# Nanobody variants against a Bacillus PadR regulator

The target is a PadR family transcriptional regulator from Bacillus: MDIVEEIQLLKNKDMDQLTDPAYYILLSVLEARHGYAIMQYVEEISDGEFTVGPATLYTLVKKLEKANLVALLESGDDRRKTYKATEKGESILRSEIERRSRIVEHGKHAFQLLKEKEKSEKKER

The starting nanobody, numbered sequentially rather than by an antibody scheme: QVQLVESGGGLVQVGGSLRLSCVVSGSILSGYELGWYRQAPGKRREMVADINIDGVTDYAGSVKGRFTISRDNAKKTSYLQMNNVKPEDTGVYYCRLVQGGSYWGQGTQVTVSS

Folding the sequences together gives this model.
């Protein structure tokens, strides 16, 4: 392909780690939402720091649907396509939130240990 | 910082063609997405066309088959080829860059005259 990088759903084949775009899209469809509402929600919860464009949104939603993480709710009566996380999608999202939280706590702990070390060295002076 | 500069707007006759360009400069991340939006007086800004890093495109129904978005990654440029333009295509056209957050150009006026 002329395009070198491919947008990916998961960081590994075990499907236990989400890319940031997939993570935010799953968050946005814990309640049923259509495409524009998804993009708006992602931008709003990230305080404008993150969003996806329409082409990327529909690429990722299609991949999430194929992986059974998101389901299409309404497509056959001229209403907008509405998406909702499946039970599997919600479970993976909950696990990913816990994983990200642990990684953050590891970082905080490392800096707390550094701060305690500096206090101890200053005291011995 | 990121800057987007649109060019190529102007007056075009109904049924004519026009090509818009958007040059992106500054701190560009890998995987950025490029788009074109437009706003007519008194209306909300609407998506016209979008192209992601995979080359996947999306078009508003009102322009599908008439407009073509493309990108030149070496020049960091997005193009919007507007063919068979209609009076409804009149408006200010904005380039959009998505790389984490969104970045917008200042816009270029397109006016379709009969």
């Amino acid at each position: 392909m002329d395009i070198v990088e491919e947008i990916q759903l998961l960081k590994n084949k075990d499907m236990d780690q989400l890319t940031d775009p997939a993570y935010y899209i799953l968050l946005s469809v814990l309640e049923a939402r259509h495409g524009y509402a998804i993009m708006q929600y992602v931008e709003e919860i990230s305080d404008g720091e993150f969003t996806v464009g329409p082409a990327t949104l529909y690429t990722l939603v299609k991949k999430l649907e194929k992986a059974n993480l998101v389901a299409l709710l309404e497509s056959g009566d001229d209403r907008r396509k509405t998406y909702k996380a499946t039970e599997k999608g919600e479970s993976i999202l909950r696990s990913e939130i816990e994983r990200r939280s642990r990684i953050v706590e590891h970082g905080k702990h490392a800096f707390q240990l550094l701060k305690e070390k500096e206090k101890s060295e200053k005291k011995e002076r | 910082q990121v800057q987007l500069v649109e060019s190529g707007g102007g007056l075009v006759q109904v049924g004519g063609s026009l090509r818009l360009s958007c040059v992106v400069s500054g701190s560009i991340l890998s995987g950025y997405e490029l788009g074109w939006y437009r706003q007519a007086p008194g209306k909300r800004r609407e998506m016209v066309a979008d192209i992601n890093i995979d080359g996947v495109t999306d078009y508003a129904g009102s322009v599908k088959g008439r407009f073509t978005i493309s990108r030149d990654n070496a020049k960091k440029t997005s193009y919007l080829q507007m063919n068979n333009v209609k009076p409804e295509d009149t408006g200010v056209y904005y380039c959009r860059l998505v790389q984490g957050g969104s970045y917008w150009g200042q816009g270029t006026q397109v006016t379709v005259s009969s």

Every structure and binding effect described here is computed, not measured.

## 1. Does Ser102→Ala affect how the nanobody binds the target?

It seems to: predicted binding weakens, so the starting sequence remains the working design. Ser102, in CDR3, only grazes target Thr51, and the variant cannot be placed reliably on the target. Alanine removes a hydroxyl, but so faint a contact hardly explains the loss.

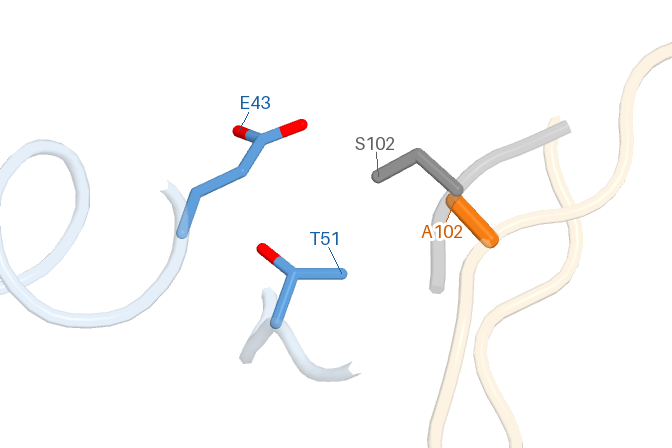
Ser102→Ala near target Glu43 and Thr51, with the old side chain gray, the new one orange and target residues blue. The close-ups each come from a single predicted structure, whose polar contacts are dashed; only those that persist from model to model count as bonds in the text.

## 2. Is it true that Asp58→Val would leave binding unaffected?

No, predicted binding rises, and this becomes the working design. In CDR2, Asp58 rests against target Pro54 and Ala55. Valine keeps both contacts and adds target Tyr58, which the binder's Val56 now also reaches, although CDR2 loosens around target Glu6 and Ile7. This largely nonpolar patch probably suits a hydrocarbon side chain better than a charge.

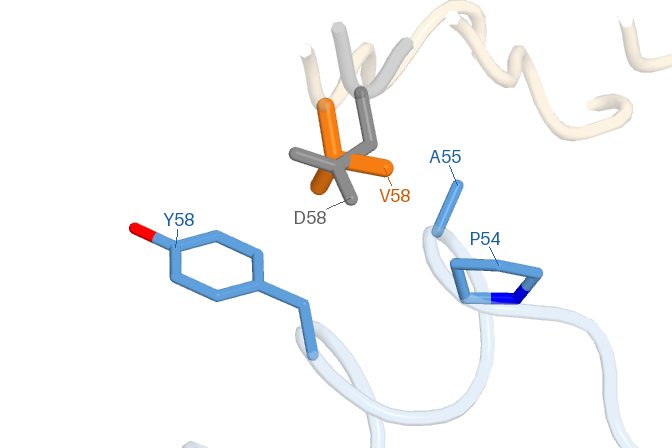
Asp58→Val beside target Pro54, Ala55 and Tyr58.

## 3. Could you say whether Asp50→Tyr is likely to help or hurt the interaction?

It likely hurts a great deal, and is dropped. Asp50, in CDR2, lies against target Pro54 and hydrogen-bonds to the backbone of target Ala55. With tyrosine, no dependable complex emerges. A bulky ring presumably cannot replace a short carboxylate so close to the target's main chain.

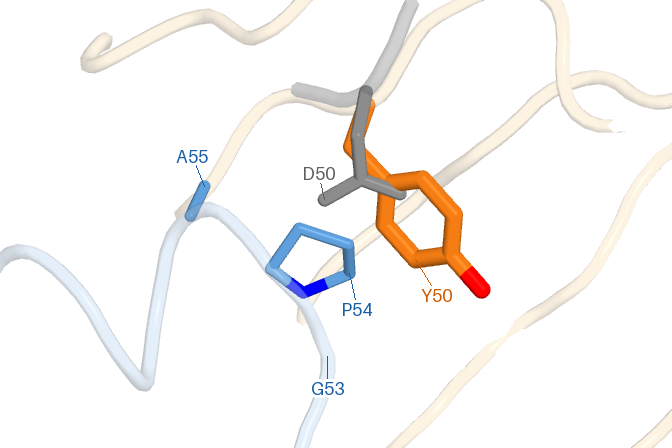
Asp50→Tyr beside target Gly53, Pro54 and Ala55.

## 4. How does Gly31→His/Asp50→Leu/Ile53→Arg/Asp54→Leu look for binding?

Very poor: predicted binding deteriorates sharply, and the working design stands. The variant's position on the target is uncertain. Gly31 has no lasting contact, while Ile53 and Asp54 only brush the target's first helix. Leucine cannot make Asp50's hydrogen bond, which is a plausible cause, but four simultaneous substitutions prevent assigning blame.

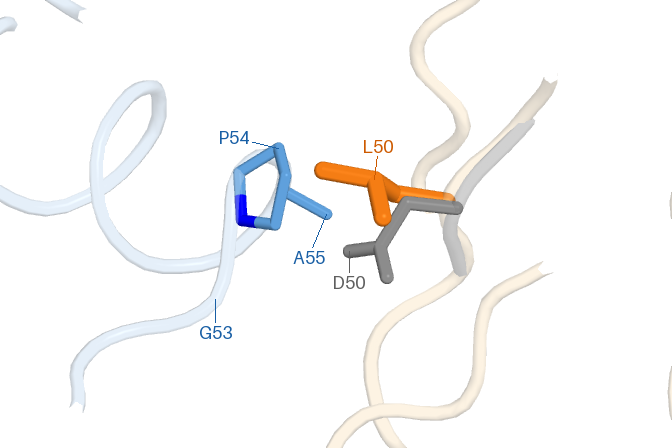
Asp50→Leu near target Gly53, Pro54 and Ala55, with the variant overlaid on the earlier design's pose.

## 5. Would Val56→Asp make the nanobody bind any differently from the working design?

No, essentially no differently in the prediction, so valine stays. This CDR2 position trades contact with target Tyr58 for target Thr59, while the binder's Asn52 loses its hydrogen bond to that threonine. Accepting either a nonpolar or a charged residue suggests a partly exposed site.

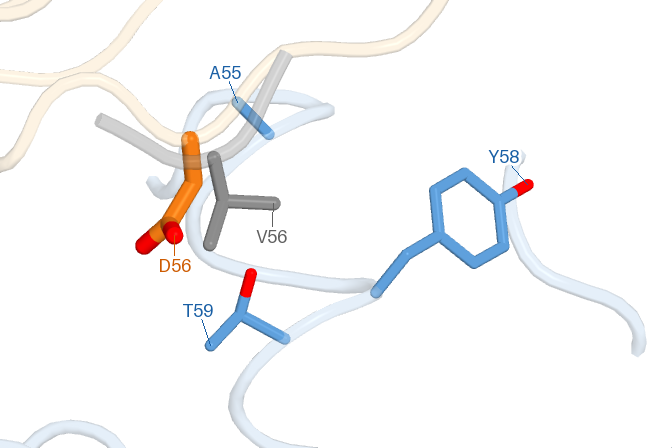
Val56→Asp beside target Ala55, Tyr58 and Thr59.

## 6. If we swap in Ser30→Met/Gly31→Arg/Glu33→Asn/Val98→Thr, does the nanobody hold on any differently?

Yes, its predicted hold is far weaker, and the set is discarded. No trustworthy arrangement is found. Ser30 and Gly31 contribute little contact, but Glu33, in CDR1, hydrogen-bonds to target Thr56 and the backbone of Ala55 and Thr56. Val98, in CDR3, leans on target Thr51. Losing the carboxylate or that nonpolar contact could matter, though neither is tested alone.

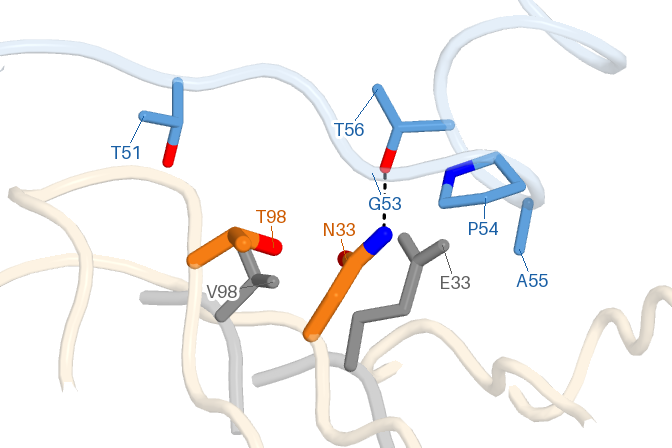
Glu33→Asn/Val98→Thr near target Thr51, Gly53, Ala55 and Thr56.

## 7. Does Ser30→Asn/Glu33→Asp/Ile53→Ser affect binding?

It doesn't appear to in the model, and the working design is unchanged. Binder positions 30 and 53 give up only glancing contacts with target Glu6 and Ile3. Asp33 retains the hydrogen bonds to target Ala55 and Thr56, which may be why the combination is tolerated.

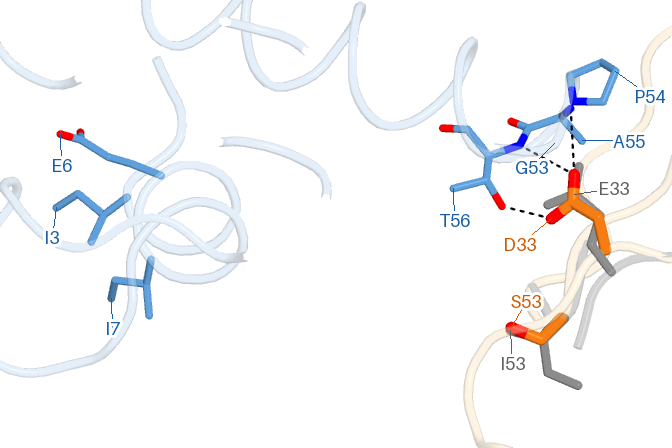
Glu33→Asp/Ile53→Ser near target Ile3, Ile7, Gly53, Ala55 and Thr56.

## 8. Is it true that Glu33→Asp alone would leave binding unaffected?

Yes, predicted binding is essentially unaffected, so glutamate stays. The shorter acid packs less against target Ala55 and Thr56 but keeps its hydrogen bonds, while the binder's Asp50 and Val98 gain contact with target Ala55 and Gly53, respectively. Target Ala55 and Thr56 lie at the start of a helix, where free backbone NH groups typically welcome a carboxylate.

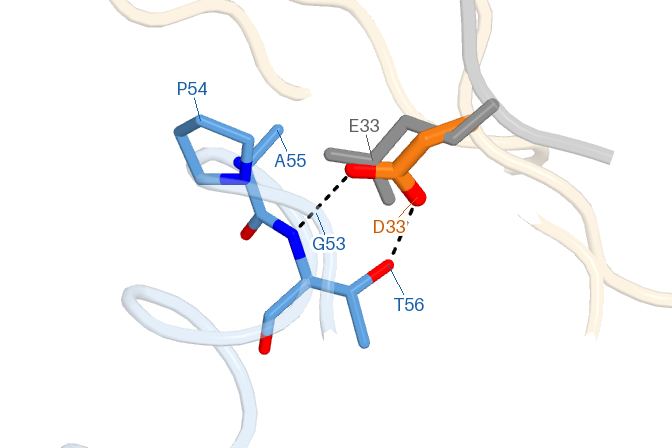
Glu33→Asp beside target Gly53, Pro54, Ala55 and Thr56.

## 9. Could you say whether Ser30→Asn/Val56→Thr/Val58→Tyr is likely to help or hurt?

It likely hurts badly, and is not kept. Asn30 makes no stable contact, and the binder's new threonine loses the packing on target Tyr58. The new tyrosine touches the same target residues as valine. Binder Asn52, however, loses contact with target Ala55 and shifts its hydrogen bond from target Thr59 to Thr56. The larger ring may disturb CDR2's seating, but the contacts do not clearly account for so large a drop.

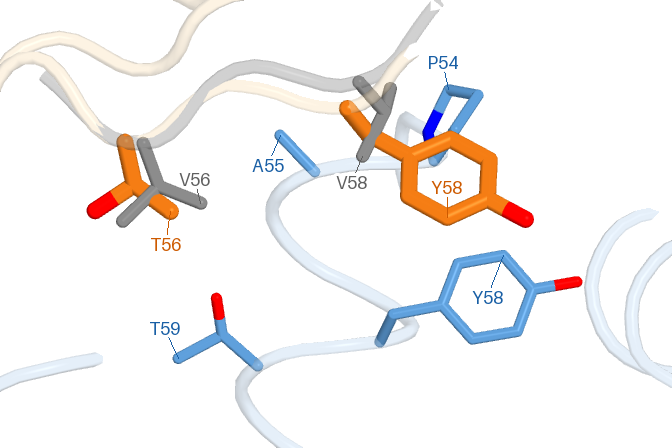
Val56→Thr/Val58→Tyr beside target Pro54, Ala55, Tyr58 and Thr59.

## 10. How does Asn52→Trp look for binding?

Very poor: predicted binding falls steeply, so asparagine stays. Asn52, in CDR2, sits against target Ala55 and hydrogen-bonds to target Thr59. With tryptophan, the model finds no convincing fit, probably because the large ring crowds the helix and cannot reproduce the amide's bonding.

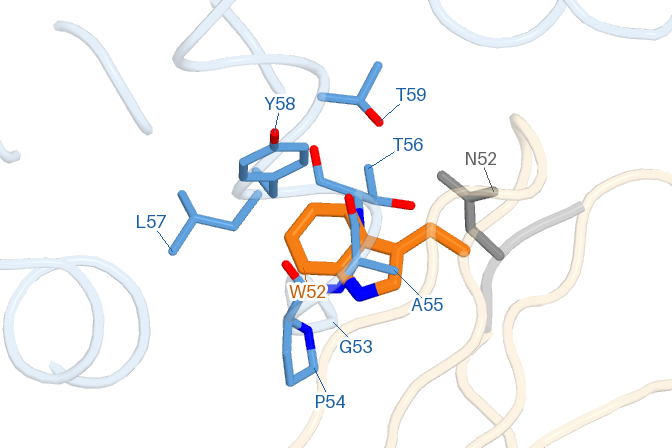
Asn52→Trp near target Ala55, Thr56 and Thr59, with the variant overlaid on the earlier design's pose.

## 11. Would Asn52→Tyr/Ile53→Leu/Ser102→Leu bind any differently from the working design?

Yes, far more weakly by prediction, and it is set aside. The complex is again poorly defined. Ile53 and Ser102 only skim the target, so a second aromatic replacing Asn52 is a natural suspect. Yet Ser102 has also proved sensitive on its own, and either substitution could contribute.

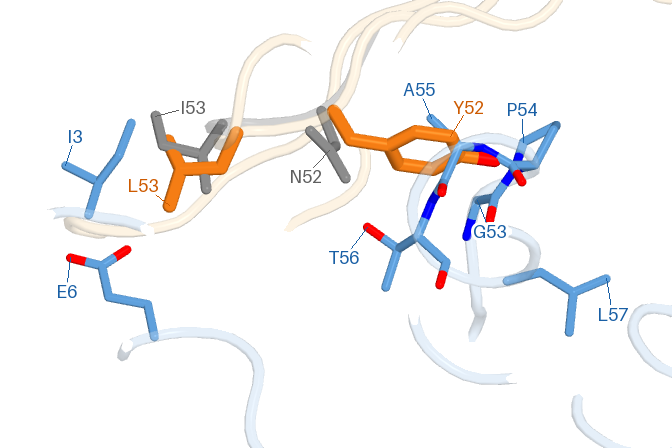
Asn52→Tyr/Ile53→Leu near target Ile3, Glu6, Ala55 and Thr56, with the variant overlaid on the earlier design's pose.

## 12. If we swap in Val58→Ile, does the nanobody hold on any differently?

Not really: the predicted hold is about the same, and valine remains. Isoleucine still meets target Ala55 and Tyr58 but leaves Pro54, and binder Asn52 loses its bond to target Thr59. The patch apparently accepts either branched hydrocarbon, with no reward for the extra carbon.

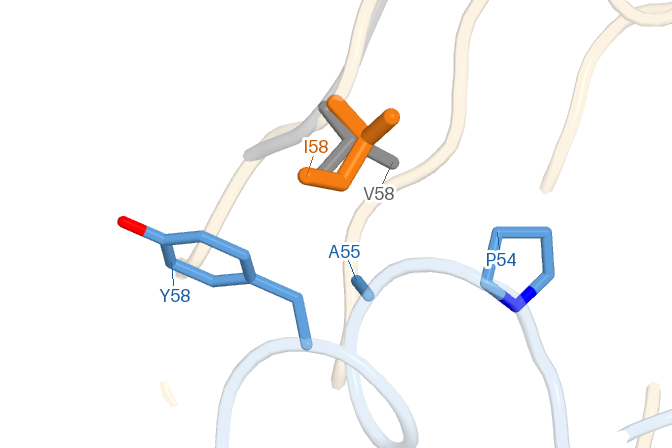
Val58→Ile beside target Pro54, Ala55 and Tyr58.

## 13. Does Asp50→Leu/Asp54→Val/Val58→Met/Arg96→Thr affect binding?

It seems to: predicted binding weakens greatly, and nothing is carried forward. No reliable placement emerges. Binder Asp54 and Arg96 have only marginal contacts, whereas Val58 and Asp50 both sit on target Pro54 and Ala55. Every variant lacking Asp50 has fared very badly, which points to its hydrogen bond without clearing the other substitutions.

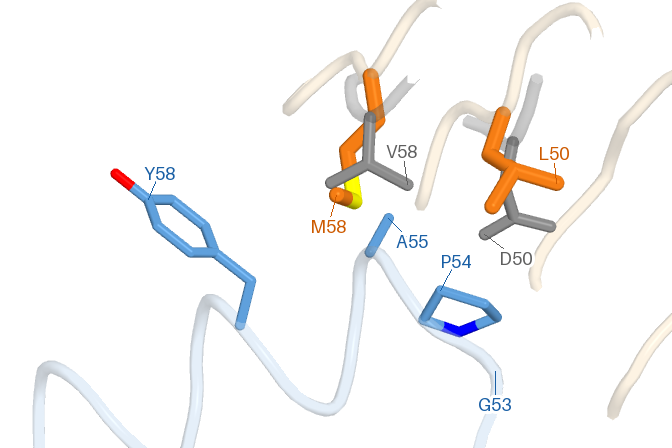
Asp50→Leu/Val58→Met near target Gly53, Pro54, Ala55 and Tyr58.

## 14. Is it true that Ile28→Asp/Ser30→Asn/Glu33→Asp/Asp54→Glu would leave binding unaffected?

No, predicted binding rises, and all four enter the working design. Binder Asp54 only brushes target Val4 and Ile7, but the longer Glu54 forms a salt bridge with target Lys63. Asp33 preserves its hydrogen bonds, and Asn52 gains one to the backbone of target Ala55. Asp28 and Asn30 have no lasting contacts. The salt bridge is an appealing explanation, though no variant isolates it.

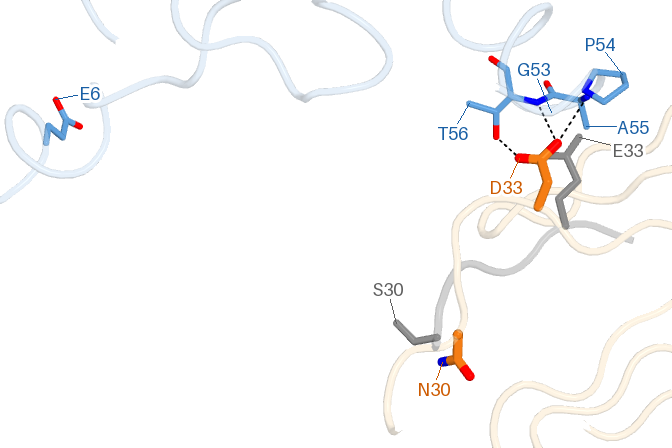
Ser30→Asn/Glu33→Asp near target Glu6, Gly53, Ala55 and Thr56.

## 15. Could you say whether Leu29→Thr/Tyr32→Trp/Gln99→Asn is likely to help or hurt?

It should help, by prediction, and becomes the working design. Tyr32, in CDR1, merely grazes target Thr56. Trp32 nestles against target Ile3, Glu6, Ile7, Pro21 and Phe50, and hydrogen-bonds to Glu6. Binder Ser102 also settles onto target Thr51. Positions 29 and 99 make no stable contact before or after. A broad indole ring suits this mostly nonpolar cluster and plausibly drives the gain, but its companions could act through loop shape.

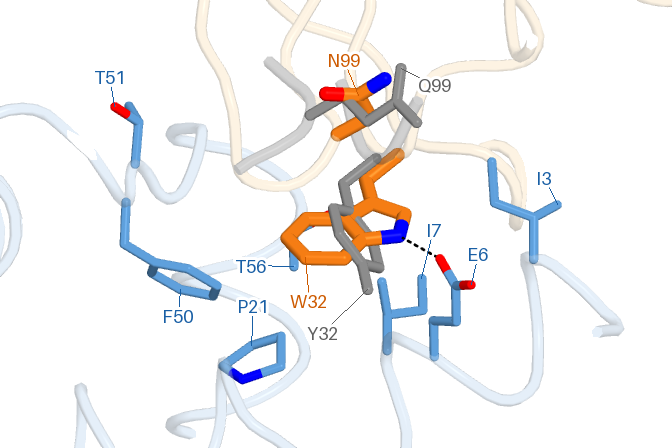
Tyr32→Trp/Gln99→Asn near target Ile3, Glu6, Ile7, Pro21, Phe50 and Thr51.

## 16. How does Asp33→Glu look for binding?

Very poor: predicted binding deteriorates sharply, so aspartate stays. Glutamate keeps the hydrogen bonds to target Ala55 and Thr56, but neighboring Trp32 loses target Pro21 and Glu6, including its hydrogen bond. The two acids were interchangeable in variant 8, so context matters: the longer one may now pull the tryptophan out of place.

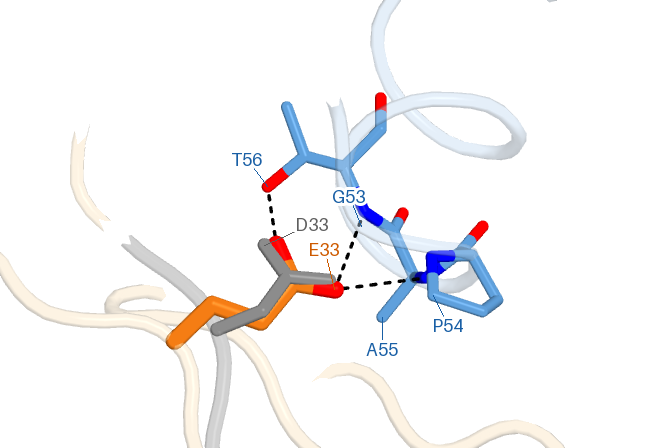
Asp33→Glu beside target Gly53, Pro54, Ala55 and Thr56.

## 17. Would Asp33→Glu/Glu54→Ser/Arg96→Phe bind any differently from the working design?

Yes, far more weakly in the model, and it is rejected. Binder Ser54 loses glutamate's salt bridge to target Lys63 and hydrogen bond to target Gln8. Phe96, like arginine, only skims target Thr51. Glu33 keeps its bonds, but Trp32 slips from target Pro21 and Phe50. Since Asp33→Glu alone causes a large predicted drop, the cost of the other two is unknown.

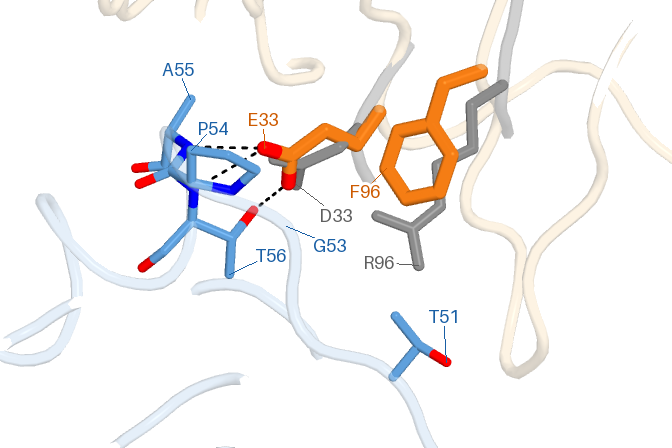
Asp33→Glu/Arg96→Phe near target Thr51, Gly53, Ala55 and Thr56.

## The resulting design and the target's preferences

Variant 15 is the best overall, with a confidently modelled interface and much stronger predicted binding than the start. It carries Ile28→Asp/Leu29→Thr/Ser30→Asn/Tyr32→Trp/Glu33→Asp/Asp54→Glu/Asp58→Val/Gln99→Asn.

Its sequence is: QVQLVESGGGLVQVGGSLRLSCVVSGSDTNGWDLGWYRQAPGKRREMVADINIEGVTVYAGSVKGRFTISRDNAKKTSYLQMNNVKPEDTGVYYCRLVNGGSYWGQGTQVTVSS

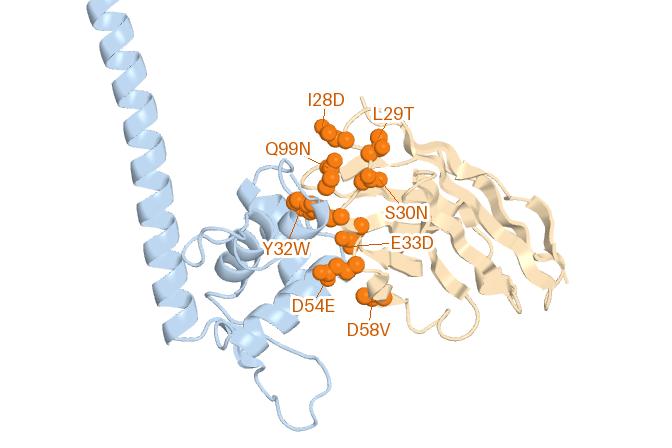
The final complex, with the target pale blue, the nanobody pale orange and side chains that differ from the start as orange spheres.

The predictions favor short polar side chains around the target helix beginning at Pro54: the binder's Asp33, Asp50 and Asn52 all hydrogen-bond to its backbone. Beside them, they favor valine or isoleucine at binder position 58, against the nonpolar patch around target Ala55.

The best model also places Trp32 against target Ile3, Ile7, Pro21 and Phe50, and Glu54 within reach of target Lys63, although both arrived with other substitutions. In CDR3, Val98, Gly100 and Ser102 meet the target loop at Thr51.

The predictions argue against replacing Asp50, putting aromatics at binder position 52, changing Ser102 to alanine, or lengthening Asp33 in the design that carries Trp32.